# A nanobody at the surface of a cyanobacterial integrase

Our starting design was a nanobody set against an integrase family protein from Cyanophyceae. Every structure and binding outcome here was computed, and none was measured.

Target sequence: MGKNNRFGQAEILNDAELDRIFKHLKNREHKLFFAIARYSGERFGAIAKLKISDVYGPGYVPLDELTFPANIRKASPNGDRSTRQVMVFERFAEALTIYKPRDRYPDLLWLFPSSIKEGKHISWSAADKWLRAAVERAGLSHRGISGHSLRRSFITKLYESGMDIHQLQQVTGHKSISVLQKYIGKNPVKLKESMSKIFA

Starting nanobody, numbered sequentially rather than by an antibody scheme: QVQLQESGGGLVQPGGSLRLSCAASGFTFDLYTMSWVRQAPGEGREWVSSIYGKKKATYYADSVKGRFTIARDNVKNTLYLLMDSLKSDDTAVYYCARNNPGPGEPYESWGQGTQVTVSS

Co-folded model of the target and the binder:
């Protein structure tokens, strides 16, 4: 199938491209999954394993923090697993509210149940197929977009908004700053503009 | 110490209105989702309404949509519930609650409650 860019890195998407892909997602469930990926920056494997109680309280009110327990997250390069808590800011809460599950059975466990395997959550590969289909419908197949594109775009957006690398480490749950450095690009024009504003 | 203190309950006729207030202290109010929860005689507690932190997105149980309005004043650290078109089914003790930001128990702190009685 399609590959990452020539250096194995996922493409970075701007808000317009993300909105365009979102528009072409097939249904509410796909839109909810994408919104969680976009606004948390978490990997598809962990998102696929979320329970309803990890995201929503009574009345399907989004929690103030989205929790990805250590046991569902991929291990860091040194083998450690950690729980990650993600702030549910207003726009994130709006997406969680609009695309909340339509629940006819109050005992549903998984946020993203498998339609094939009763009692199971979806696979990450199923979610990846959802993304690729929406990317194709949006006319963005040439970009080499994958699930990692959303995570990379999240980190890049936070950095470009002014977060320093330590704030990024806290938000993304990275154990090492060196892992984050591959997401940080240089922009000499933006840097010059920023310095001009600070010392205006 | 977290403190939540409700007021504004009372006896009203069907179709009447009340405004409940909840004075909050001991925490950074605008960082937390706040809720109203009610308990009718002999029943369990029922979620009524919630309001999100700084931008104040609101959520309502189906039984109260269109009749109740939740609001917050983040300067005065006060939560409100404006209740219109009250029905006998709304009779309950109304509690102000601070939501748990994560999974587990839904509410970390509760007030003492204020009685609302709707009776002809």
């Amino acid at each position: 199938m399609g590959k990452n860019n020539r250096f194995g890195q996922a493409e970075i998407l701007n808000d317009a491209e993300l909105d365009r892909i979102f528009k072409h997602l097939k249904n509410r469930e796909h839109k909810l999954f994408f919104a969680i990926a976009r606004y948390s920056g978490e990997r598809f494997g962990a998102i696929a394993k979320l329970k309803i109680s990890d995201v929503y309280g009574p009345g399907y009110v989004p929690l103030d923090e989205l929790t990805f327990p250590a046991n569902i997250r991929k291990a860091s390069p040194n083998g450690d697993r950690s729980t990650r808590q993600v702030m549910v800011f207003e726009r994130f809460a709006e997406a969680l509210t609009i695309y909340k599950p339509r629940d006819r059975y109050p005992d549903l466990l998984w946020l993203f149940p498998s339609s094939i395997k009763e009692g199971k959550h979806i696979s990450w590969s199923a979610a990846d197929k959802w993304l690729r289909a929406a990317v194709e419908r949006a006319g963005l197949s040439h970009r080499g977009i994958s699930g990692h594109s959303l995570r990379r775009s999240f980190i890049t957006k936070l950095y470009e908004s002014g977060m320093d690398i330590h704030q990024l480490q806290q938000v993304t749950g990275h154990k090492s700053i060196s892992v984050l450095q591959k997401y940080i690009g240089k922009n000499p024009v933006k840097l010059k503009e920023s310095m001009s504003k600070i010392f205006a | 110490q977290v403190q939540l203190q409700e007021s504004g309950g009372g006896l009203v006729q069907p179709g009447g209105s009340l405004r409940l207030s909840c004075a909050a202290s001991g925490f950074t109010f605008d960082l937390y989702t706040m809720s109203w929860v009610r308990q009718a005689p002999g029943e369990g507690r029922e979620w009524v309404s919630s309001i999100y932190g700084k931008k104040k997105a609101t959520y309502y149980a189906d039984s109260v949509k269109g009749r109740f309005t939740i609001a917050r004043d983040n300067v005065k650290n006060t939560l409100y519930l404006l209740m219109d078109s009250l029905k006998s089914d709304d009779t309950a003790v109304y509690y102000c609650a601070r939501n748990n930001p994560g999974p587990g128990e839904p509410y970390e702190s509760w007030g003492q409650g204020t009685q609302v009685t709707v009776s002809s």

The binder's T33 in CDR1 hydrogen-bonded to target D64, while P101 in CDR3 paired its backbone with those of target D64 and E65. From CDR2, Y52 bonded to the target's backbone, and Y59 lay against target V61, P62 and T97. The binder's W47, P106 and Y107 gathered around target P58.

## CDR2 and the surrounding contacts

The thing to know about K54→S + E108→S is that the pair strengthened the predicted interaction, making it the baseline, our best design so far. Neither old residue had held a steady contact. S54 just grazed target E90, S108 stayed clear, and binder K56 replaced K55 against E90. These small shifts did not clearly explain the gain, and neither edit was tried alone.

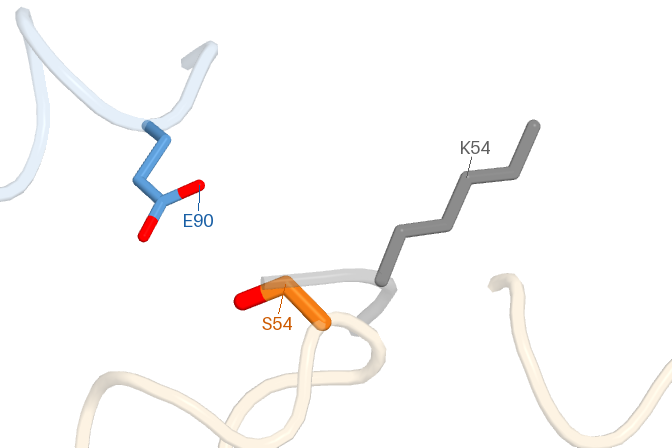
K54→S beside target E90, with the old side chain gray, the new one orange and the target blue. Here and below, any dashes link polar atoms that lie close in one sampled model; the text follows the consensus of the predictions, so the two can differ.

With T33→D + P106→Q, predicted binding suffered badly, and the baseline stood. T33 had bonded to target D64 and P106 had rested on target P58, but the variant could not be placed reliably. Repulsion between two aspartates was a plausible cause, though losing the proline may also have mattered.

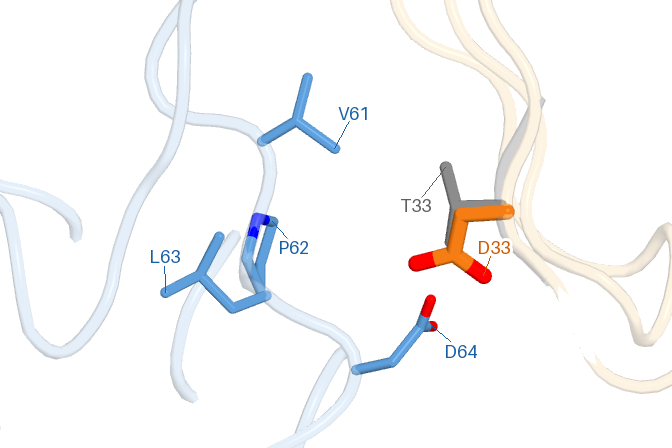
T33→D laid onto the earlier design's pose, with target V61, P62, L63 and D64.

Assessed next, A57→L outperformed the baseline in the predictions and was carried forward. Alanine had made no lasting contact, whereas leucine reached A93 and E94 on a target helix. The longer nonpolar side chain probably covered surface that a methyl group could not. Nearby, binder Y52 shifted its backbone partners and settled against target E90, while Y107 eased away from target P58.

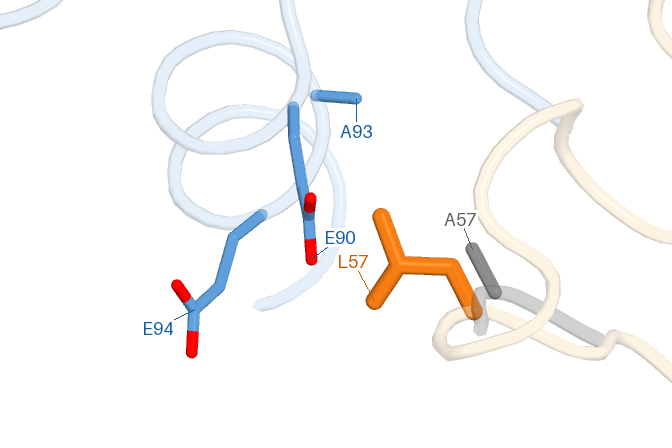
A57→L with target E90, A93 and E94.

The flag on Y59→I + G102→M was a predicted loss of affinity, so neither edit was kept. Isoleucine still met target V61 and T97, but gave up tyrosine's contact with P62 and its hydrogen bond to T97. Methionine added contacts with target E65 and Q85, while binder P101 lost its packing against E65. The missing tyrosine was a reasonable suspect, but this step could not separate the two edits.

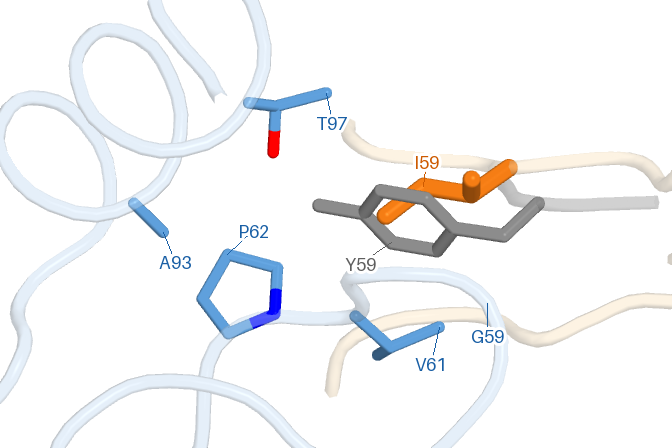
Y59→I with target G59, V61, P62, A93 and T97.

What to know about Y52→L + L57→I is that the modelled interaction stayed about the same, and the baseline was retained. I57 preserved the contacts with target A93 and E94. L52 only brushed A93, losing tyrosine's hydrogen bonds to the backbone of target V88, F89 and E90. The contacts did not explain why that loss cost so little.

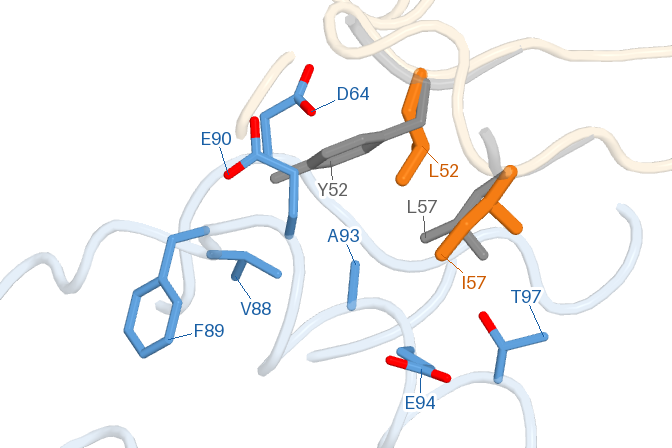
Y52→L + L57→I with target residues including V88, F89, E90, A93 and E94.

On the matter of L57→F, predicted binding was essentially unaffected, and leucine stayed. The ring covered target A93 and E94 as leucine had, and also reached E90. This patch seemed to accept several sizeable hydrophobic side chains without rewarding extra bulk.

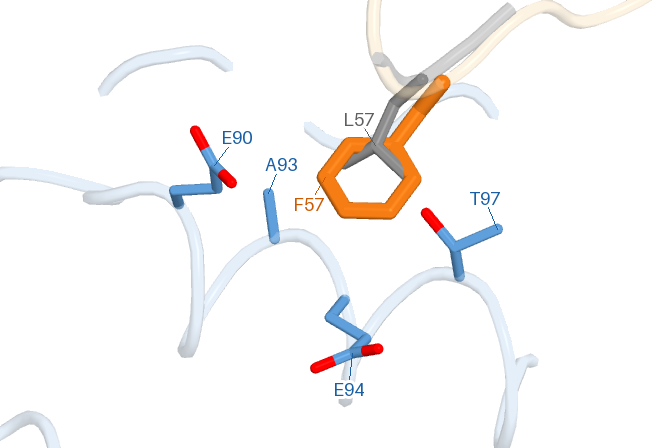
L57→F with target E90, A93, E94 and T97.

## Around the target's D64 and E65

When T33→V + G102→S was assessed, it fell far below the baseline in computed binding and was set aside. Valine has nearly threonine's shape but no hydroxyl, and the hydrogen bonds to target D64 gave way to faint contact with V61 and D64. S102 gained a hydrogen bond to target E65. The lost bonds to D64 were the likelier cause, although the valine was never tested alone.

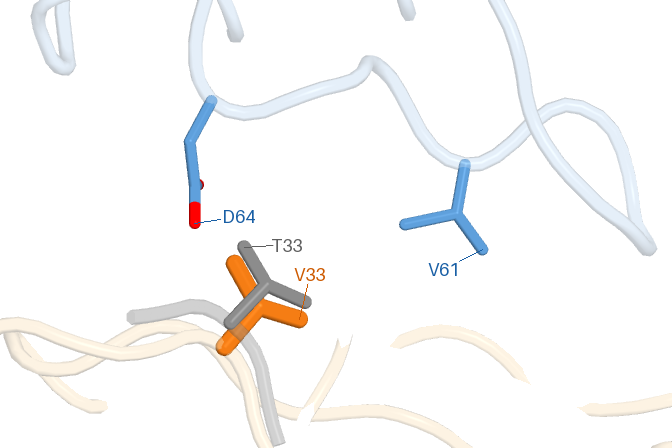
T33→V with target V61 and D64.

P101→D was flagged for a large predicted drop in affinity and was not kept. Proline had made backbone hydrogen bonds with target D64 and E65, yet aspartate scarcely met either residue. Binder P103 also lost its packing against target L63. A negative charge beside two acidic residues probably pushed the paired backbones apart.

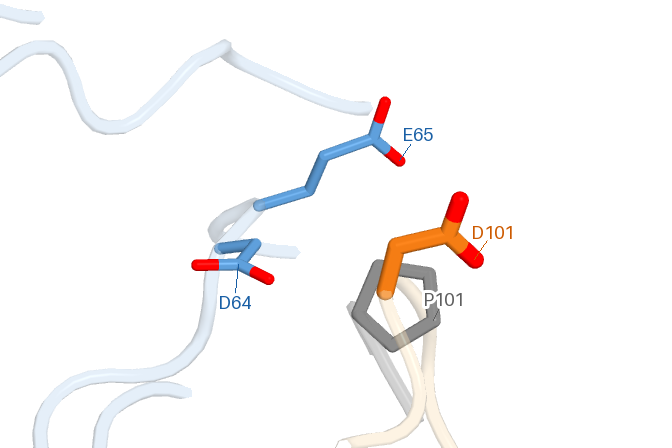
P101→D with target D64 and E65.

## The tyrosines near the target's E90 and P58

The point about Y52→E + Y107→I is that it greatly weakened the predicted interaction, leaving the baseline in place. Y52 had bonded to the backbone of target V88 through E90, and Y107 had lightly touched target P58. No dependable pose emerged for the variant. A glutamate near target E90 might have been repelled, but either edit could have been responsible.

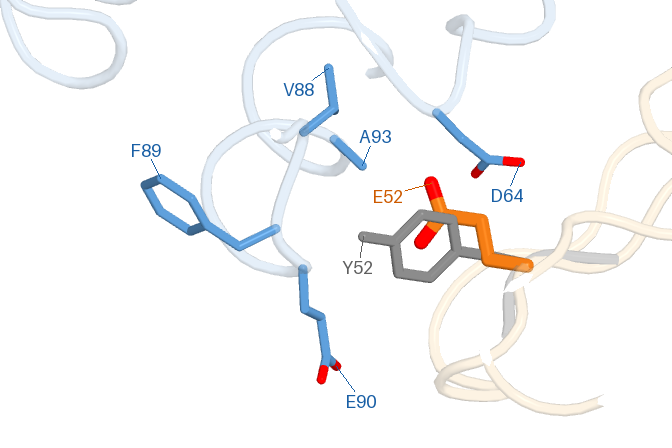
Y52→E laid onto the earlier design's pose, with target D64, V88, F89, E90 and A93.

As for Y107→I alone, modelled binding suffered severely, so tyrosine stayed. Its light touch on target P58 disappeared, and binder Y52 stopped packing against target E90. Those changes looked too small for the result, and perhaps the ring had helped hold CDR3 in shape. Because this edit sufficed for a large loss, the previous step could not establish that Y52→E was harmful.

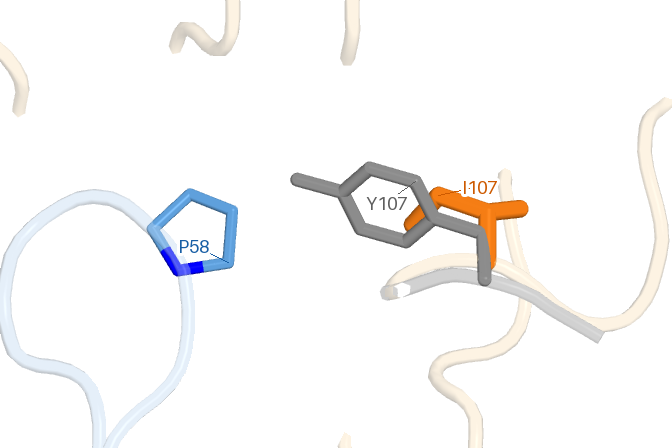
Y107→I with target P58.

## CDR1, CDR3 and the target stretch from V61 to E65

On assessment, Y32→F performed like the baseline in the predictions and was not adopted. Both rings only skimmed target D64, suggesting that the hydroxyl contributed little.

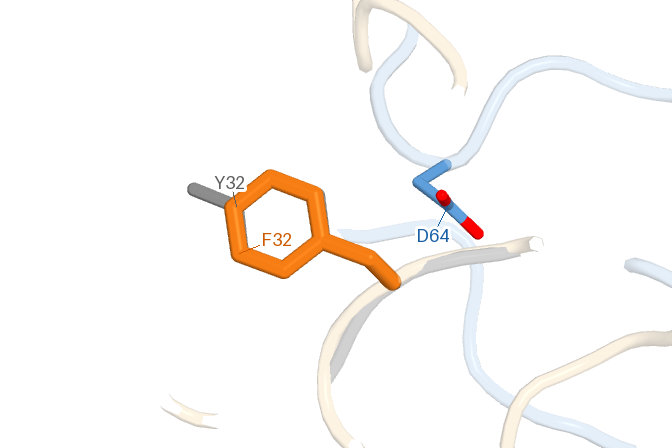
Y32→F with target D64.

The note on G102→N was little expected change in affinity, and glycine remained. Where glycine had grazed target L63 and E65, asparagine hydrogen-bonded to E65. Binder P103 gained contact with target D54, while P101 lost its packing against E65. A new hydrogen bond must repay the cost of displacing water, which may be why this one brought no net benefit.

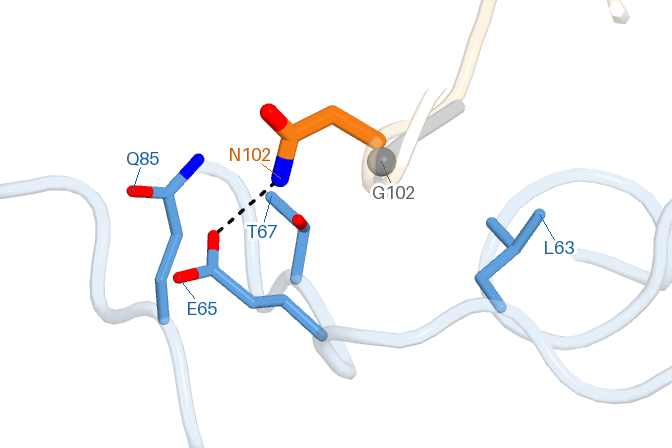
G102→N with target L63, E65, T67 and Q85.

The thing to know about P101→Y is that it left the computed interaction much as it was, so the baseline held. Tyrosine preserved the backbone hydrogen bonds with target D64 and E65 and lay against both residues. Set beside the aspartate result, this suggested that the backbone pairing mattered more than proline itself.

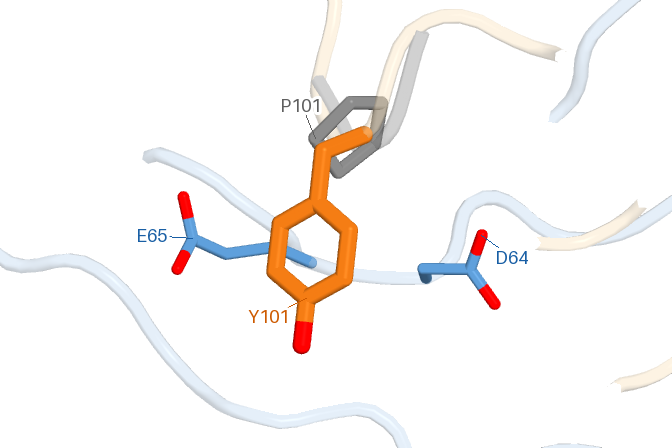
P101→Y with target D64 and E65.

In the case of Y32→D + S50→M, predicted binding fell sharply, and both edits were dropped. Y32 had brushed target D64 and S50 had sat against target V61, but the variant's placement was too uncertain to read. Aspartate may have been repelled by D64, or methionine may have crowded a space suited to serine.

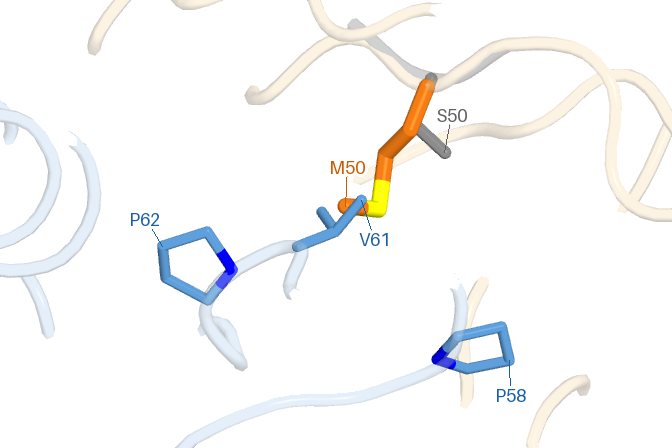
S50→M laid onto the earlier design's pose, with target P58, V61 and P62.

Assessed on its own, L31→K roughly matched the baseline's predicted binding and was not carried forward. Lysine, like leucine, made only glancing contact with target D64. The positive charge apparently sat too far out to form a useful salt bridge.

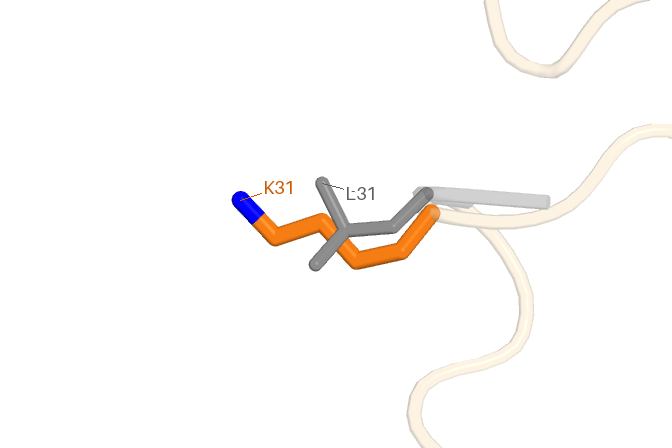
L31→K, with no target residue close enough to be drawn.

## The interface as a whole

The best design in the series carried K54→S + A57→L + E108→S. Its predicted binding was far better than the start's, and its interface was modelled with confidence.

Final sequence: QVQLQESGGGLVQPGGSLRLSCAASGFTFDLYTMSWVRQAPGEGREWVSSIYGSKKLTYYADSVKGRFTIARDNVKNTLYLLMDSLKSDDTAVYYCARNNPGPGEPYSSWGQGTQVTVSS

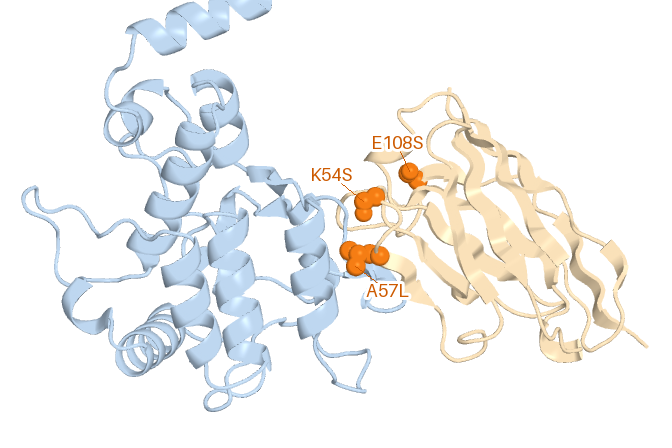
The final complex, with the target pale blue, the binder pale orange and the side chains of K54→S + A57→L + E108→S as orange spheres.

So what did this target want? At its acidic D64 and E65, the predictions favored neutral hydrogen-bonding partners: threonine at binder position 33, and proline or tyrosine at 101 with the backbone pairing intact. Against target A93 and E94, they favored a sizeable hydrophobic residue at binder position 57, where leucine was enough. They also favored keeping the binder's Y107 and, less certainly, Y59 and a small residue at 50. Binder W47 and P106 covered target P58, though neither was tested alone.

Binder positions 31, 32, 52 and 102 each tolerated a substitution without a predicted gain. The clearest things to avoid were aspartate at 101 and isoleucine at 107. Paired edits also cautioned against removing the hydroxyl at 33, or placing an acid at 32 or 33 beside the target's own negative charges.